The target was the YdhG-like domain-containing protein of Acetobacterium bakii, with the sequence: MDKKAIKFESIDEYINQFPNEIQEKLTQLRETIQSAAPQAQEKISYQMPTFYFHGNLVHFAAYKNHIGFYPTPAGIEKFHKQLTAYKHAKGSIQFPMDEPLPLDLIAEMVRARIVENERKASYKKNKE

The binder was a nanobody (VHH), starting from the sequence: QVQLVETGGGLVQPGGSLKLSCAASGSFDILPSMGWYRQAPGKQRELVATMYISYRTYSEDSVKGRFTISRDNAKNTVYLQMNSLKPEDTAVYYCNAESLFDDGKEYWGQGTQVTVSS

The site considered here comprised the target's N-terminal residues, strand residues such as Met48, His59 and Tyr70, the helical Pro73, and loops that included Tyr46, Asn56 and Lys90 to Ser92. Residues were numbered sequentially along each chain, without an antibody numbering scheme. All structures and effects were computed by prediction, and none was measured. Each variant was compared with the parent sequence, the best design at that point.

Together, p.Pro32Gly in CDR1 and p.Tyr58Leu in CDR2 were predicted to make the binder far superior to the starting sequence. The starting nanobody could not be placed reliably on the target. In the variant, Gly32 grazed target Tyr46, while Leu58 lay against target Met1 and Lys3. Glycine may have freed the loop, and leucine may have fitted the N-terminus better, but neither mutation could be credited alone. Both entered the parent sequence.

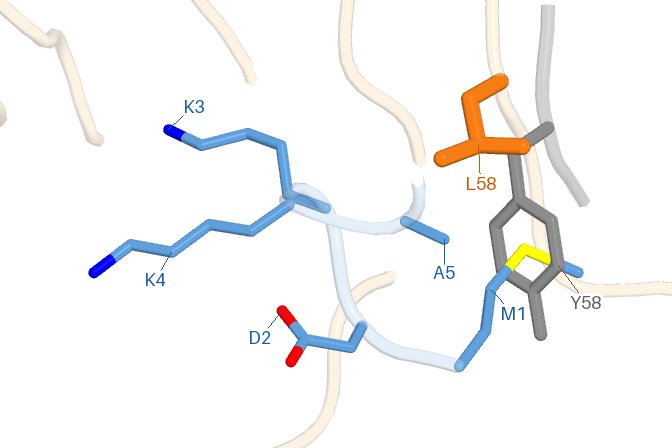
The p.Tyr58Leu mutation is shown beside target Met1 to Ala5, with the old side chain gray, the new one orange and target residues blue. Only one of the repeated predictions is pictured each time, with dashes for its possible hydrogen bonds; the text goes by what most predictions agree on, which may be fewer bonds.

Variant p.Leu100Phe, in CDR3, showed a large loss in predicted affinity. Leu100 had rested against target Tyr46, His59 and Tyr70, with its backbone hydrogen-bonded to Asn56 and His59. Phenylalanine kept the packing and reached Met48, but lost both bonds. Binder Ile53 also left target Met48 and Tyr70, which suggested that the ring was too bulky to sit there without displacing its neighbours. Leucine was retained.

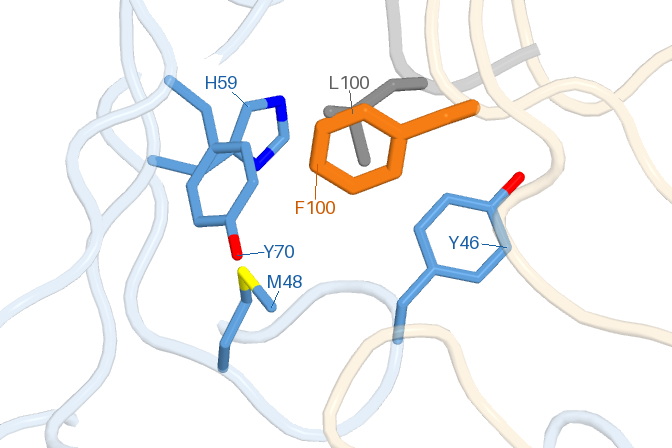
The p.Leu100Phe mutation is shown among target Tyr46, Met48, His59 and Tyr70.

With p.Ser54Thr in CDR2, the modelled hold on the target became tighter. Ser54 had lain against target Tyr63, whereas threonine met Met48. Its extra methyl group plausibly suited that nonpolar side chain, although binder Ser33 lost a hydrogen bond to target Lys3. The mutation was carried forward.

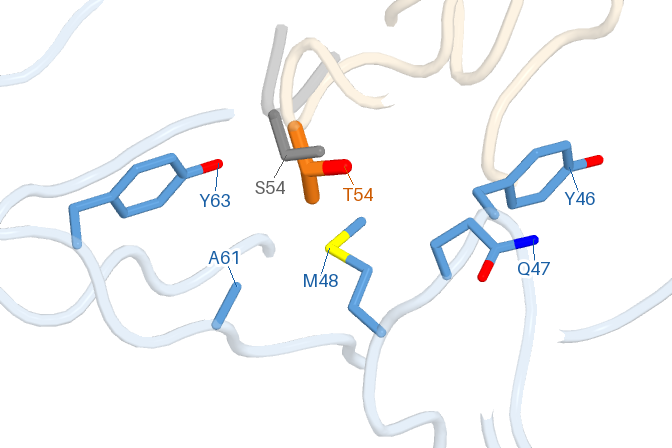
The p.Ser54Thr mutation is shown near target Tyr46, Gln47, Met48, Ala61 and Tyr63.

Given p.Asp29Thr in CDR1 and p.Asp103Pro in CDR3, binding was expected to diminish. Asp29 had touched target Pro73, but threonine found no lasting partner. Pro103 settled against target Gly55 and Asn56, which aspartate had only brushed, while binder Glu98 lost its hydrogen bond to target Tyr46. The cost could not be assigned to either mutation, and both were discarded.

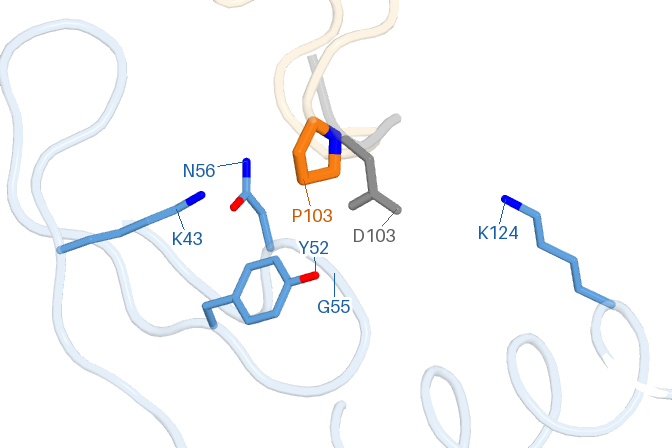
The p.Asp103Pro mutation is shown near target Lys43, Tyr52, Gly55, Asn56 and Lys124.

The CDR3 mutation p.Phe101Met was predicted to leave the binder inferior to the parent sequence. Both side chains contacted target Asn56, His59, Tyr70 and Thr72, so the contacts alone did not explain the decline. A rigid aromatic ring may have covered this surface more effectively than a flexible chain. Phenylalanine stayed.

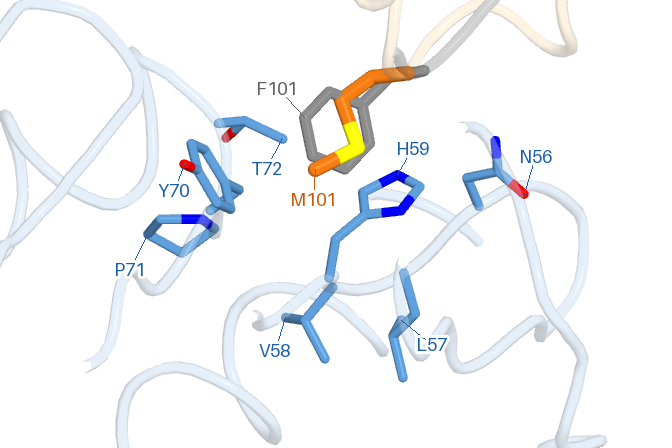
The p.Phe101Met mutation is shown beside target Asn56 to His59 and Tyr70 to Thr72.

Variant p.Asn96Val, at the base of CDR3, gave essentially no change in computed affinity. Valine could not reproduce the hydrogen bond from Asn96 to target Lys3, and binder Leu58 lost contact with target Met1. Neither interaction therefore seemed essential, but the mutation offered no advantage and was not kept.

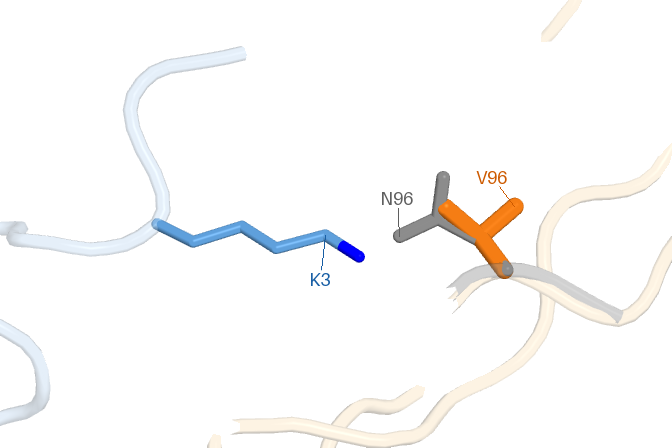
The p.Asn96Val mutation is shown beside target Lys3.

With p.Phe101Leu, the predicted hold was looser. Leucine touched target Thr72 and Pro73 but gave up Asn56, His59 and Tyr70. The backbone hydrogen bonds of binder Leu100 disappeared, as did one from binder Phe28 to target Lys90, and new CDR2 contacts with target Tyr63 evidently did not compensate. As with methionine, hydrophobicity without the ring appeared insufficient, and the parent sequence stood.

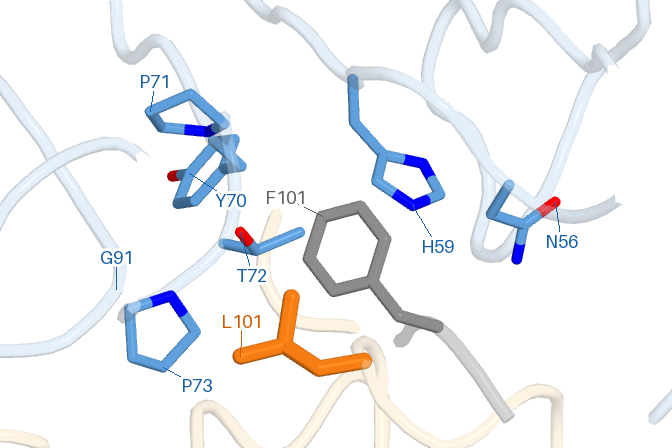
The p.Phe101Leu mutation is shown near target Asn56, His59, Tyr70 to Pro73 and Gly91.

Given p.Thr50Gln in CDR2, weaker binding was expected. Thr50 had pressed against target Lys3, whereas glutamine made no consistent contact, and binder Leu58 again lost target Met1. A compact, branched side chain probably supported the lysine better than a longer polar one. Threonine was retained.

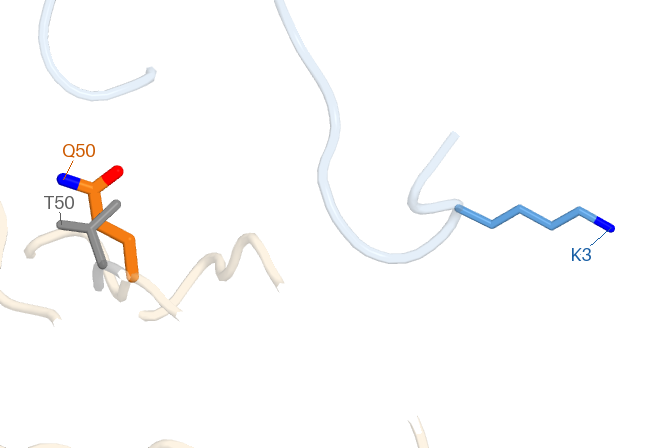
The p.Thr50Gln mutation is shown beside target Lys3.

In CDR3, p.Ser99Asp made the binder superior to the parent sequence in predicted binding. Serine and aspartate formed the same backbone hydrogen bond to target Tyr46, so the direct contacts did not account for the gain. An indirect effect on the loop or on overall charge remained possible. Asp99 joined the parent sequence.

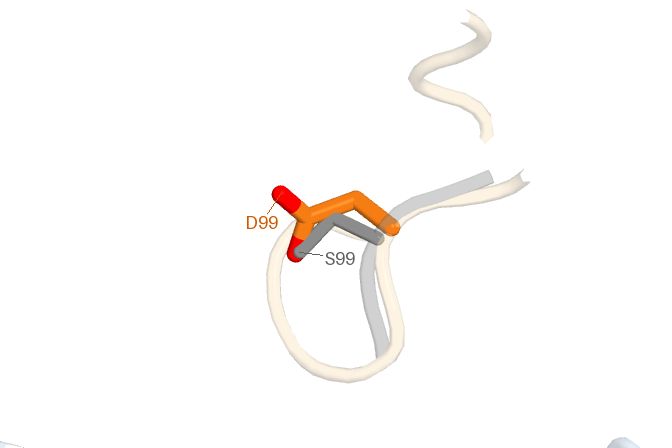
The p.Ser99Asp mutation is shown, with no target residue close enough to be drawn.

Variant p.Asp29Ser left the computed affinity about the same. In the updated parent sequence, Asp29 hydrogen-bonded to the target backbone from Lys90 to Ser92 and to the Ser92 side chain. Serine exchanged this network for contact with target Pro73. The network thus seemed replaceable despite its extent, though aspartate was kept.

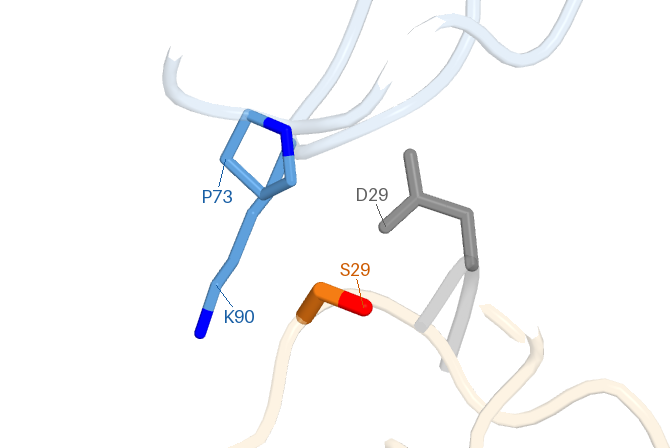
The p.Asp29Ser mutation is shown near target Pro73 and Lys90, with the old binder laid onto the new pose.

With p.Arg56Tyr in CDR2, the modelled hold was neither tighter nor looser. Arginine and tyrosine both lay against target Lys7 and Gln47. Tyrosine removed a positive charge from beside Lys7, but the lack of benefit suggested that any repulsion had been minor. The mutation was not adopted.

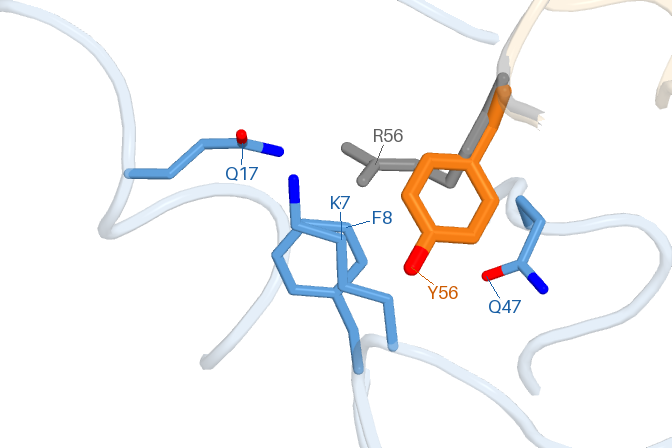
The p.Arg56Tyr mutation is shown near target Lys7, Phe8, Gln17 and Gln47.

Given p.Asp99Phe, binding was expected to be largely unaltered. The backbone hydrogen bond to target Tyr46 persisted, and binder Ser27 and Asp29 gained backbone hydrogen bonds to target Lys90. Negative charge at position 99 was therefore apparently not required, although Asp99 remained in the parent sequence.

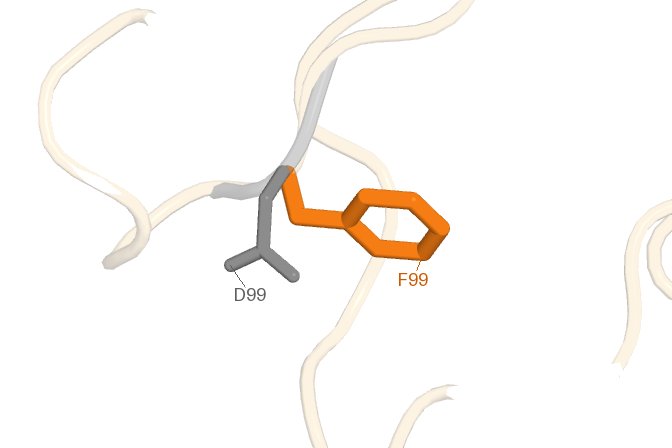
The p.Asp99Phe mutation is shown, with no target residue close enough to be drawn.

Combining p.Asp29Ser with p.Gly32Ala in CDR1 was predicted to make the binder inferior to the parent sequence. Ser29 touched target Lys90 in place of the aspartate network, and Ala32 pressed on target Tyr46, which glycine had only grazed. Binder Asp99 and Leu100 lost their backbone hydrogen bonds to the target. Because p.Asp29Ser alone had been neutral, the alanine, by itself or in combination, was the likelier cause, perhaps through crowding at Tyr46. Neither mutation was kept.

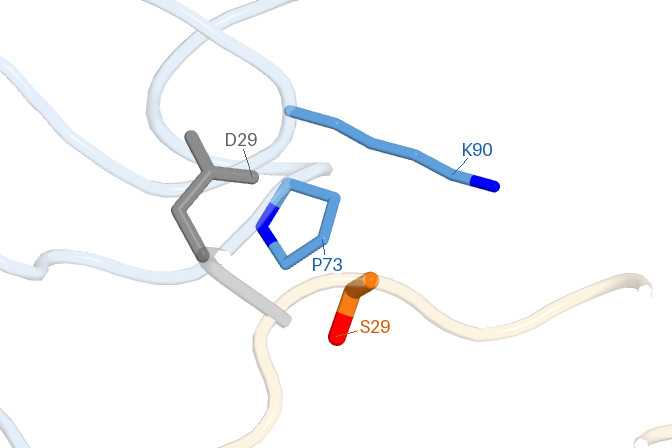
The p.Asp29Ser mutation of this double variant is shown near target Pro73 and Lys90, with the old binder laid onto the new pose.

Variant p.Leu100Asn showed a large loss in predicted affinity. Asparagine still touched target Tyr46 and His59 and hydrogen-bonded to Asn56 and His59, but it lost the contacts that leucine made with Met48 and Tyr70. Binder Phe101 also left Tyr70, and binder Asp99 lost its bond to Tyr46. Together with the phenylalanine result, this implied that the position needed both nonpolar character and a suitable size. Leucine stayed.

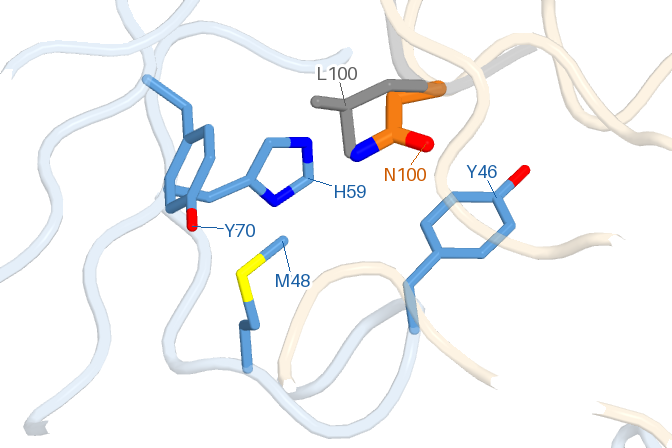
The p.Leu100Asn mutation is shown among target Tyr46, Met48, His59 and Tyr70.

With p.Asp99Trp, the modelled hold became far looser. The backbone hydrogen bond to target Tyr46 survived, leaving the decline unexplained by contacts. Since phenylalanine had been tolerated, the larger indole may have exceeded what the loop could accommodate. The mutation was discarded.

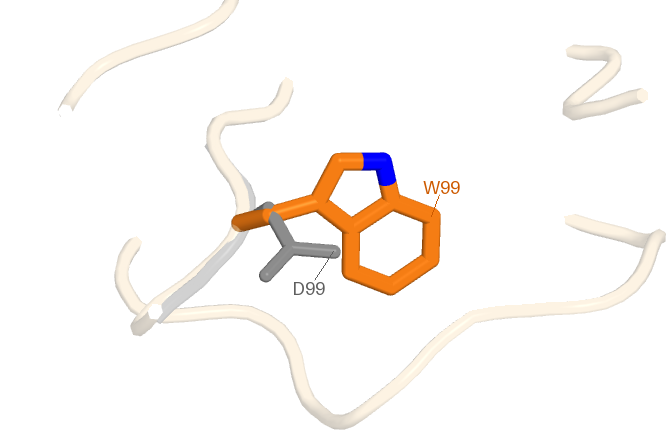
The p.Asp99Trp mutation is shown, with no target residue close enough to be drawn.

The best design overall carried p.Pro32Gly, p.Ser54Thr, p.Tyr58Leu and p.Ser99Asp. It was predicted to bind far better than the starting nanobody, through a confidently modelled interface, and had the sequence: QVQLVETGGGLVQPGGSLKLSCAASGSFDILGSMGWYRQAPGKQRELVATMYITYRTLSEDSVKGRFTISRDNAKNTVYLQMNSLKPEDTAVYYCNAEDLFDDGKEYWGQGTQVTVSS

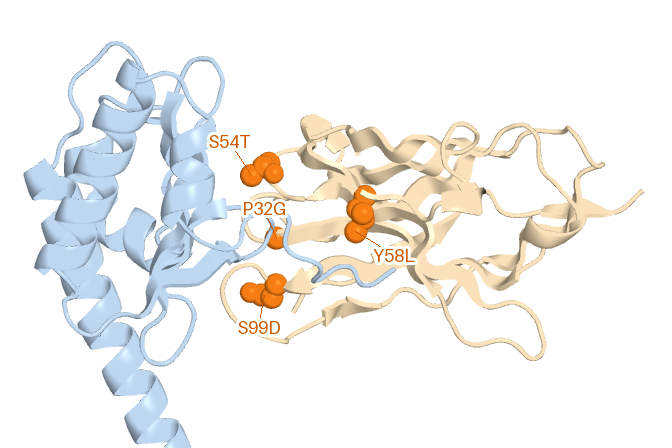
The final complex is shown with the target pale blue, the binder pale orange and the side chains that differ from the start as orange spheres.

Overall, the predictions favored a closely fitted nonpolar centre. Binder Leu100 lay against target Tyr46, Met48, His59 and Tyr70, with aromatic Phe101 beside it and Ile53 and Thr54 covering Met48. Backbone hydrogen bonds from binder positions 99 and 100 tied CDR3 to the target and were lost in several variants predicted to be weaker. At the target's N-terminus, compact Thr50 and a salt bridge from Glu98 engaged Lys3, while Leu58, tested only together with Gly32, met Met1. Glycine appeared preferable at binder position 32, and aspartate was preferred to serine at 99, whereas positions 29, 56 and 96 each tolerated a substitution. The predictions argued against a bulky aromatic or polar residue at 100, loss of the ring at 101, a long polar side chain at 50 and tryptophan at 99.